Side-chain requirements of a minibinder for an Rv0078-like regulator

The target was a transcriptional regulator Rv0078-like C-terminal domain-containing protein, possibly represented by a single domain.

Target sequence: MALEPEIQRIVLRDARAVLGGASPESQRHCVQSMQRLIERLIAQGVVTPVDAQALASLIYGSLAEAAFWIAEGEDGDARRAQATAALELLLRGLRSAG

Starting binder sequence: MEIISIKKFLKKEKKDVDTDYIKILKLLVKPFEEFKDSPEDEDDDDPAKGLQIKIMISFLKDLLKKEQKKEKAKKKKQ

Modelled complex:
Amino acid sequence: MALEPEIQRIVLRDARAVLGGASPESQRHCVQSMQRLIERLIAQGVVTPVDAQALASLIYGSLAEAAFWIAEGEDGDARRAQATAALELLLRGLRSAG
Amino acid sequence: MEIISIKKFLKKEKKDVDTDYIKILKLLVKPFEEFKDSPEDEDDDDPAKGLQIKIMISFLKDLLKKEQKKEKAKKKKQ
């Protein structure tokens, strides 16, 4: 049985409060792994040089917020499309200018 | 270059498949899949963590698949 959208919204809202305080070590590990990948991409000239820790944190936060964006609305399909387009805009901006 | 040439502008944008963007997306998926697939531990029964991570991965995969379809279509025309 798949989770109903209303249950998903309740679970995600509570998770926002809990994840912000309850699992900082696990989130830091994911962000640190992403930071190391970003550092390699910057060294390769693929990603524009910026502070990799800050960028990894912002990427993580943007994706996490996109999930909450869907949960906070009534039309999940429309919300997903909006978040996907916004994420595409942001993530295309990571690459070095040609 | 003529800025008012919409067809030329659109063709240039389509022809310029963003290989760096695809590389970025492929690499960004890995940390989240590792995060989702963490060893069996105390957090496996936290439905909010699993649900959020799955949604985050799905965004990256959707964007990756969309851009890869453009790449395959361009190679087929070449």

Every structure and binding outcome described here came from computation rather than experiment.

1. With Asp20Asn, Leu51Ala and Ile53Phe, the binder was predicted to bind worse than the starting design, the first incumbent. In helix 2, Asn20 hydrogen-bonded to the backbone of target Ser96 but lost the aspartate's contact with Arg95. In helix 3, Ala51 gave up target Gln8 and Leu12, while Phe53 newly reached Ala22, Cys30 and Tyr60. The gains apparently did not offset the losses.

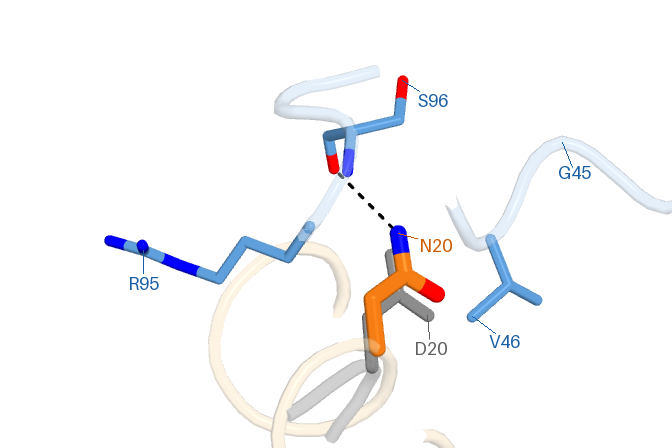
Asp20Asn near target Val46, Arg95 and Ser96, with the old side chain gray, the new one orange and target residues blue. These views use one predicted model apiece and draw its polar contacts as dashes; a bond that most other predictions lack is treated as absent in the text.

2. Leu51Ala and Phe59Leu, both in helix 3, left predicted binding about the same, and the incumbent stood. Ala51 again lost its target contacts. Leu59 retained target Ile70, Arg80 and Leu87 but not Ala66, Ala83 or Thr84, suggesting that a smaller hydrophobic group could serve there.

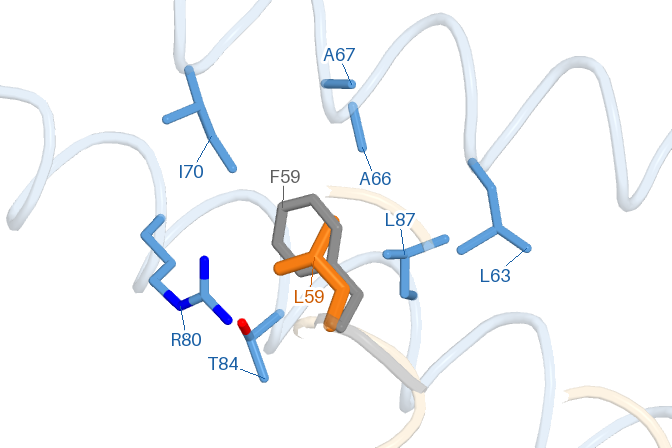
Phe59Leu among target Ala66, Ile70, Arg80, Thr84 and Leu87.

3. The variant carrying Phe32Val and Glu67Asp was far less likely to bind, by the model. Phe32 in helix 2 had nestled against target Cys30, Met34, Tyr60 and Leu63, whereas valine only grazed Cys30 and Met34. Since Asp67 in helix 3 preserved the salt bridge to target Arg92, an underfilled hydrophobic patch was the likelier cause.

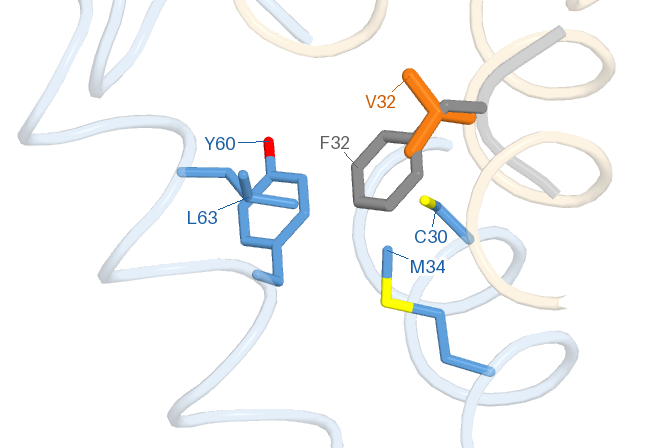
Phe32Val facing target Cys30, Met34, Tyr60 and Leu63.

4. Predicted binding was stronger with Leu27Glu, Gly50Ile and Lys70Arg, and this variant became the incumbent. Glu27 in helix 2 kept the leucine's contact with target Leu41 and added a salt bridge to Arg40, plausibly because glutamate carries its charge on a short hydrocarbon stem. In helix 3, Ile50 made no lasting target contact and Arg70 remained near the like-charged target Arg92. Binder Asp18 lost its salt bridges. The Arg40 bridge was the clearest gain, though its contribution was not isolated.

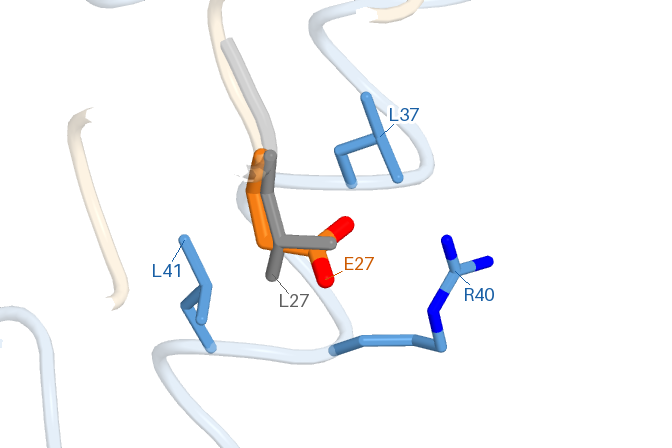
Leu27Glu beside target Leu37, Arg40 and Leu41.

5. Glu27Asp, Glu67Ile and Arg70Asn gave a binder predicted to bind worse than the new incumbent. The shorter Asp27 touched target Leu37 but no longer reached Arg40 or Leu41. Ile67 could not pair with target Arg92, and Asn70 made no stable contact. Losing these salt bridges probably outweighed any relief of like-charge repulsion.

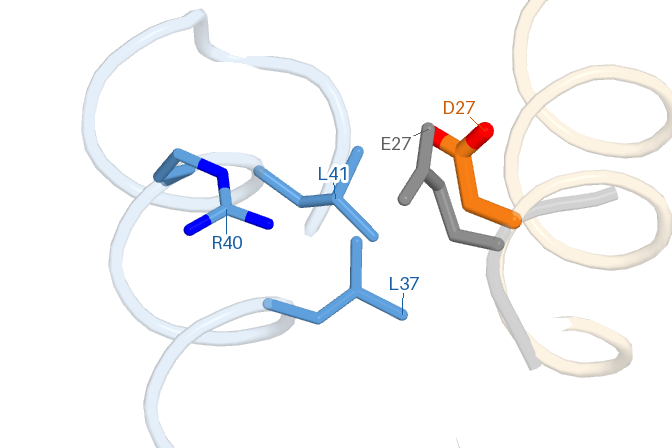
Glu27Asp beside target Leu37, Arg40 and Leu41.

6. The combination of Leu25Gly, Ala48Gln and Asp62Glu was far less likely to bind, by the model, which could not place it reliably. In the incumbent, Leu25 had brushed target Leu91, Ala48 had made no lasting contact, and Asp62 had paired with target Arg80. Glycine may have destabilized helix 2, or glutamate disturbed that pairing in helix 3, but no dependable contacts were available to decide.

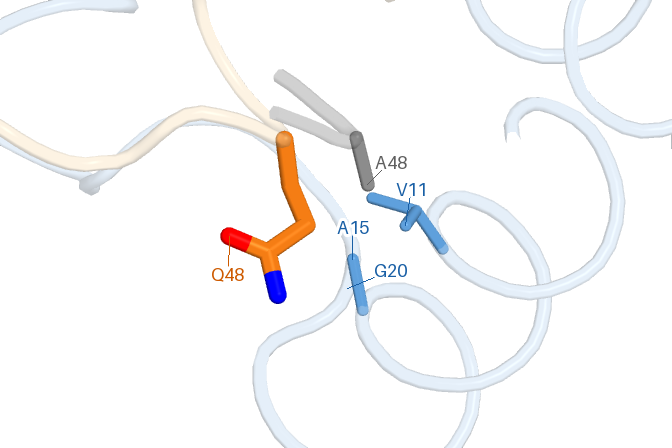
Ala48Gln near target Val11, Ala15 and Gly20.

7. Phe35Gln with Glu67Gln left predicted binding essentially unchanged, and the incumbent was retained. Gln35 in helix 2 lost target Ser26, kept Cys30 and hydrogen-bonded to Tyr60. Gln67 replaced the salt bridge to target Arg92 with a hydrogen bond and removed a negative charge near Glu88. These exchanges seemed roughly to balance.

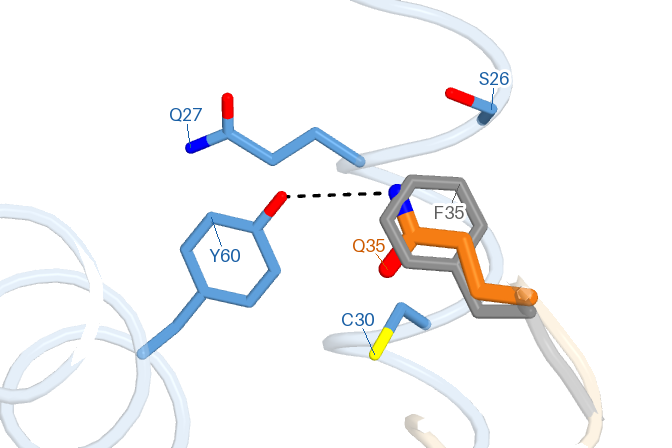
Phe35Gln near target Ser26, Cys30 and Tyr60.

8. After Leu25Ile, Glu27Tyr and Glu67Lys, predicted binding was much weaker. Ile25 sat more firmly against target Leu91, and Tyr27 lay against Leu37 and Leu41, but the Arg40 salt bridge was gone. Lys67 also abandoned target Arg92. As in variant 5, the result suggested that hydrophobic contact was a poor substitute for these charge pairs.

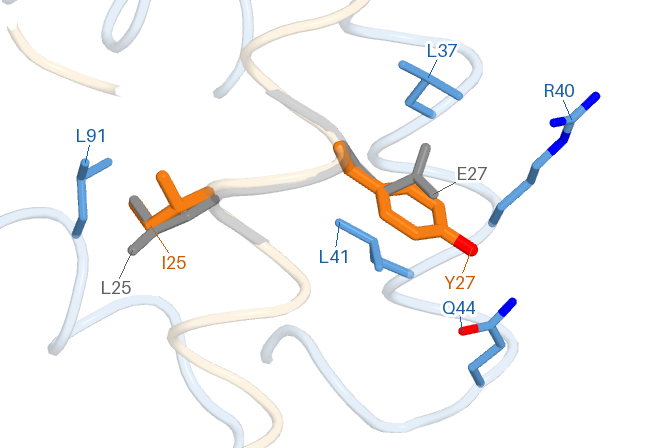
Glu27Tyr and Leu25Ile with target Leu37, Arg40, Leu41 and Leu91.

9. A variant with Asp20Glu, Asp41Met and Ser58Thr was predicted to bind worse. Glu20 retained target Val46, while Met41, in a binder loop, lost a marginal contact with target Ser26. In helix 3, Thr58 lacked the serine's hydrogen bond to target Arg80, and binder Phe59 lost that arginine too. The added methyl group may have disturbed the fit around Arg80.

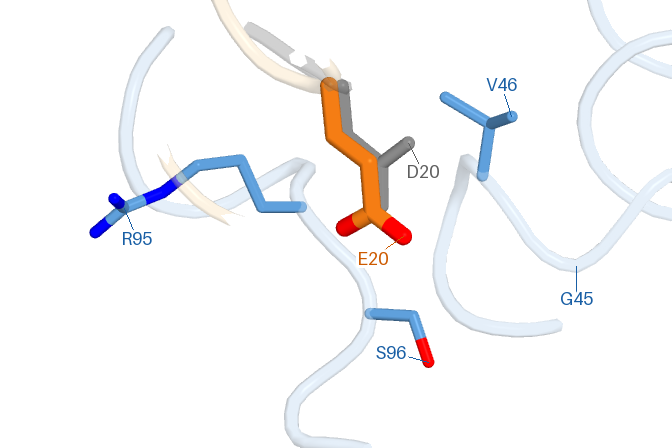
Asp20Glu near target Val46, Arg95 and Ser96.

10. Leu25His, Pro31Ile and Glu34Ser, all in helix 2, weakened predicted binding. His25 still skimmed target Leu91, Ile31 kept the proline's contacts with Ser33, Met34 and Leu37, and Ser34 lost a faint one with Ser33. The larger change was indirect: binder Ile24 left target Val46, Val47 and Leu94 for Leu41, perhaps reflecting a less favorable seating of the helix.

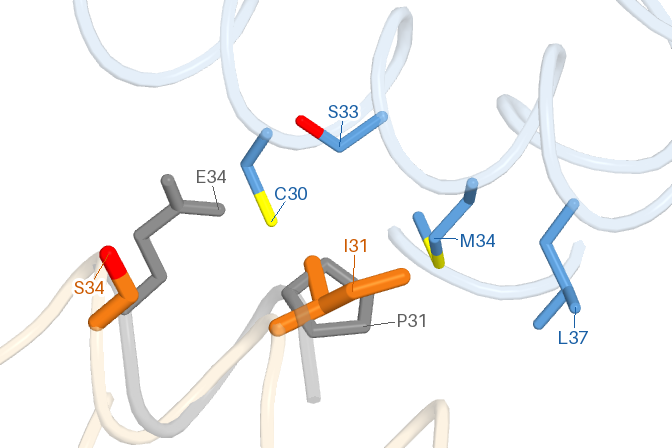
Pro31Ile and Glu34Ser near target Ser33, Met34 and Leu37.

11. By the model, Tyr21Lys with Phe59Tyr made the binder far less likely to bind, and no trustworthy arrangement of the complex emerged. Tyr21 in helix 2 had rested against target Leu91, Arg92 and Arg95, where lysine would bring positive charge toward the arginines. Tyr59 would add a hydroxyl to a largely hydrophobic site. Either could have been responsible.

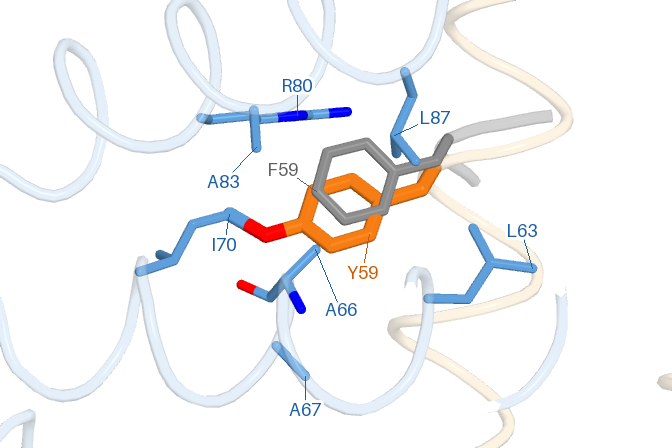
Phe59Tyr among target Ala66, Ile70, Arg80, Ala83 and Leu87.

12. Predicted binding was far weaker for Tyr21Glu, Lys49Phe and Asp62Glu. Glu21 formed a salt bridge with target Arg95 but lost Leu91 and Arg92. In helix 3, Phe49 traded a hydrogen bond to target Ser26 for contact with Ala22, Ser26, Gln27 and Cys30, while Glu62 kept the Arg80 bridge. Since neither charge had rescued position 21, the missing aromatic ring was a plausible cause.

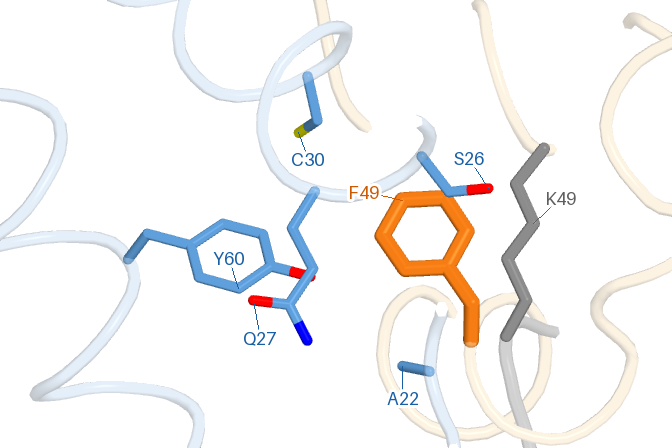
Lys49Phe near target Ala22, Ser26, Gln27 and Cys30, with the old binder overlaid on the new pose.

13. The pair Leu25Val and Lys49Glu was predicted to bind worse. Val25 grazed target Leu91 as leucine had, and Glu49 kept a hydrogen bond to Ser26 while adding Ser23 and Ala22. Binder Leu63 lost target Leu87, but other contacts appeared elsewhere, so the interface offered no clear explanation.

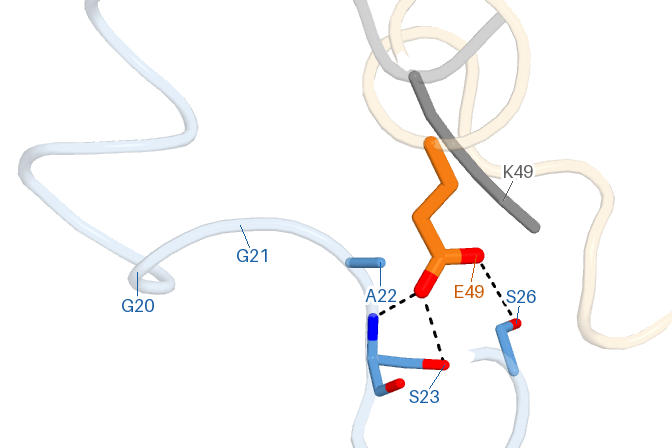
Lys49Glu near target Ala22, Ser23 and Ser26.

14. Asp20Asn, Tyr21Glu and Lys49Met together were predicted to bind much worse. Asn20 again hydrogen-bonded to the backbone of target Ser96, and Glu21 again gained an Arg95 salt bridge at the expense of Leu91 and Arg92. Met49 lost the bond to target Ser26 and only brushed Gln27 and Tyr60. The pattern resembled variant 12, further implicating the loss of tyrosine.

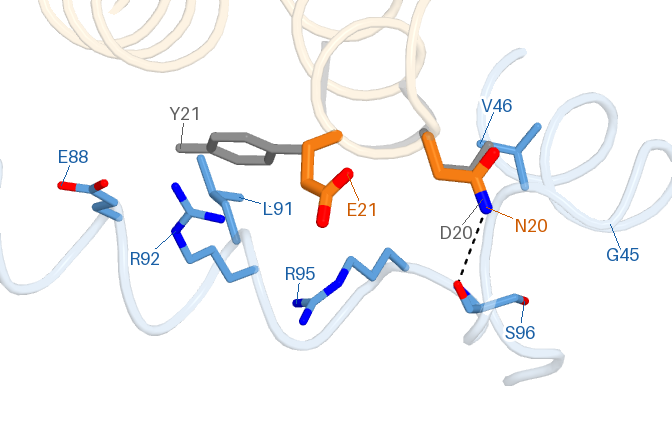
Tyr21Glu and Asp20Asn near target Val46, Leu91, Arg92, Arg95 and Ser96.

15. With Phe32His, Glu34Ala and Ser58Arg, the binder was far less likely to bind, by the model, and its position on the target was uncertain. Glu34 had made only a slight contact. Histidine, however, put a smaller, polar ring in place of the well-packed Phe32, and Arg58 replaced a hydrogen-bond partner of target Arg80 with a like charge. Both were plausible liabilities.

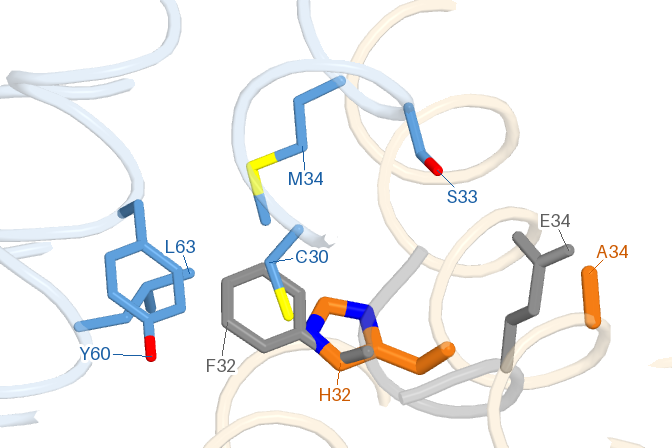
Phe32His and Glu34Ala near target Cys30, Ser33, Met34, Tyr60 and Leu63.

16. Weaker predicted binding followed Asp20Leu, Leu25Ile and Gln52Met. Leu20 kept target Val46, while Ile25 this time made no lasting contact. In helix 3, Met52 retained target Phe68 and reached Gly21, but could not reproduce the glutamine's hydrogen bond to the Ala64 backbone. That loss, and binder Tyr21 parting from target Arg95, may both have contributed.

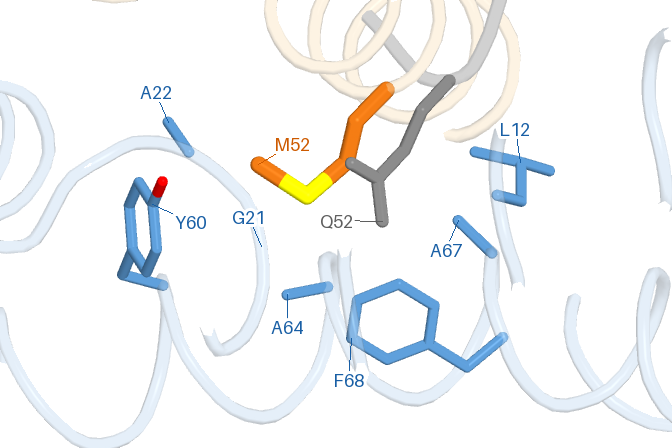
Gln52Met near target Gly21, Ala64 and Phe68.

17. The variant with Pro31Leu and Phe59Leu was predicted to bind better and became the incumbent. Leu31 met the same target residues as proline, Ser33, Met34 and Leu37, and Leu59 again held Ile70, Arg80 and Leu87. In a binder loop, Asp41 settled against target Ser26 and Asp43 hydrogen-bonded to the Ser23 backbone. Leucine favors helices more than proline or the β-branched isoleucine of variant 10, which might explain the gain, although neither mutation was tested alone.

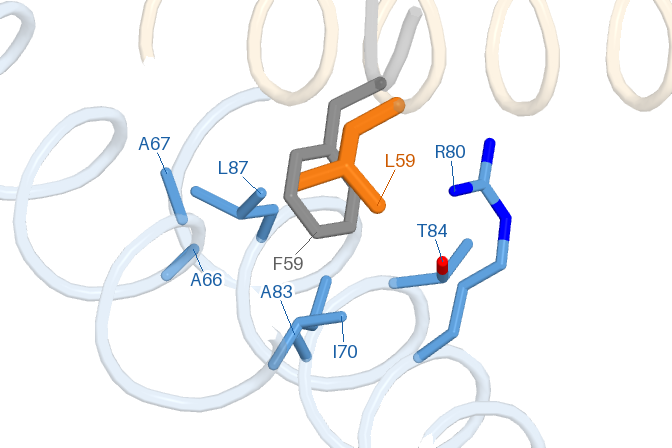
Phe59Leu among target Ile70, Arg80, Ala83 and Leu87.

18. Lys49Met, Leu51Ala and Lys66Arg, all in helix 3, weakened predicted binding relative to this incumbent. Met49 gave up the hydrogen bond to target Ser26 and spread across Gln27, Cys30 and Tyr60. Ala51 gained only a faint contact with target Leu12, and Arg66 kept the Glu88 salt bridge. Binder Phe32 and Phe35 both lost Tyr60, suggesting that methionine competed with them for that surface.

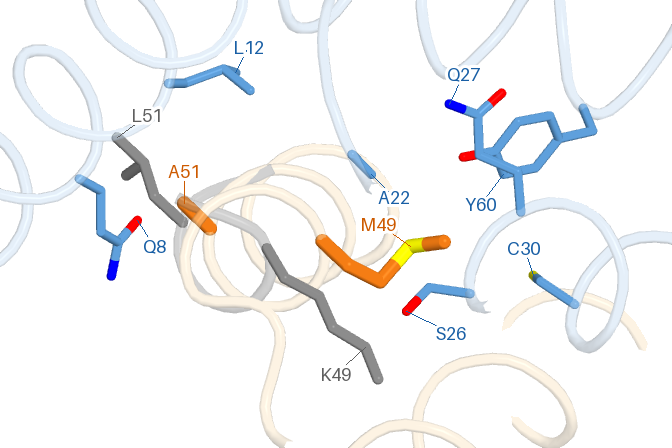
Lys49Met and Leu51Ala with target Leu12, Ser26, Cys30 and Tyr60.

19. Val17Leu, Tyr21Glu and Lys49Met produced a binder predicted to bind far worse. Leu17, in a loop, only skimmed target Gly45. Glu21 touched target Leu91 and Arg95 but lost Arg92, and Met49 again reached Tyr60 as binder Phe32 lost it. The drop exceeded that of variant 18, consistent with an additional cost of removing Tyr21.

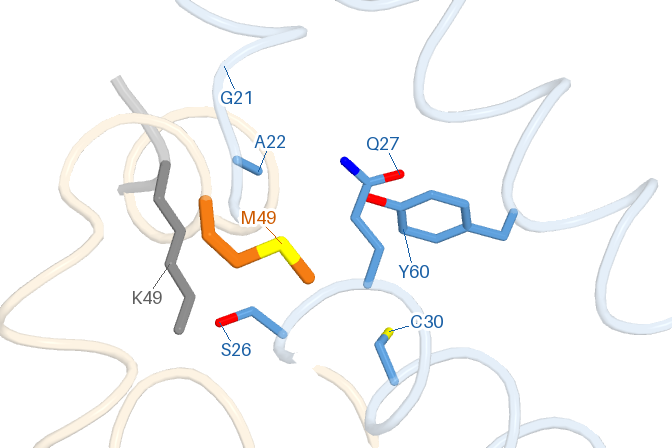
Lys49Met near target Ala22, Ser26, Gln27, Cys30 and Tyr60.

The best design overall was variant 17, carrying Leu27Glu, Pro31Leu, Gly50Ile, Phe59Leu and Lys70Arg. It was predicted to bind far better than the starting design, with a confidently modelled interface.

Final binder sequence: MEIISIKKFLKKEKKDVDTDYIKILKELVKLFEEFKDSPEDEDDDDPAKILQIKIMISLLKDLLKKEQKREKAKKKKQ

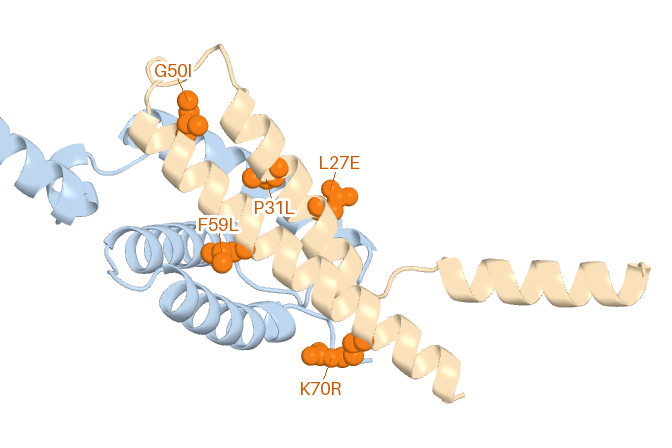
The final complex, with the target pale blue, the binder pale orange and side chains that differ from the start as orange spheres.

The predictions favored a hydrophobic interface supported by well-placed charges, although mutations were always combined and individual roles remained inferences. The binder's aromatic anchors appeared most important: Tyr21 against target Leu91, Arg92 and Arg95, and Phe32 against Cys30, Met34, Tyr60 and Leu63. Every variant that replaced either was predicted to bind far worse. Leucine suited binder positions 31 and 59, alongside the nonpolar contacts of Ile24, Met56 and Leu63, which were never varied.

Among polar residues, the predictions favored glutamate at binder position 27, long enough to reach target Arg40, and Ser58 and Asp62 beside target Arg80. Position 67 accepted glutamate or glutamine as a partner for target Arg92, and binder Lys49 supplied a hydrogen bond to target Ser26. Replacements of binder Asp20 and Leu25 appeared only in variants with weaker predicted binding, for reasons their own contacts left unclear. The changes to avoid were shrinking the aromatic anchors or making them polar, placing positive charge at binder positions 21, 58 or 67, and trading established polar bonds for extra hydrophobic contact.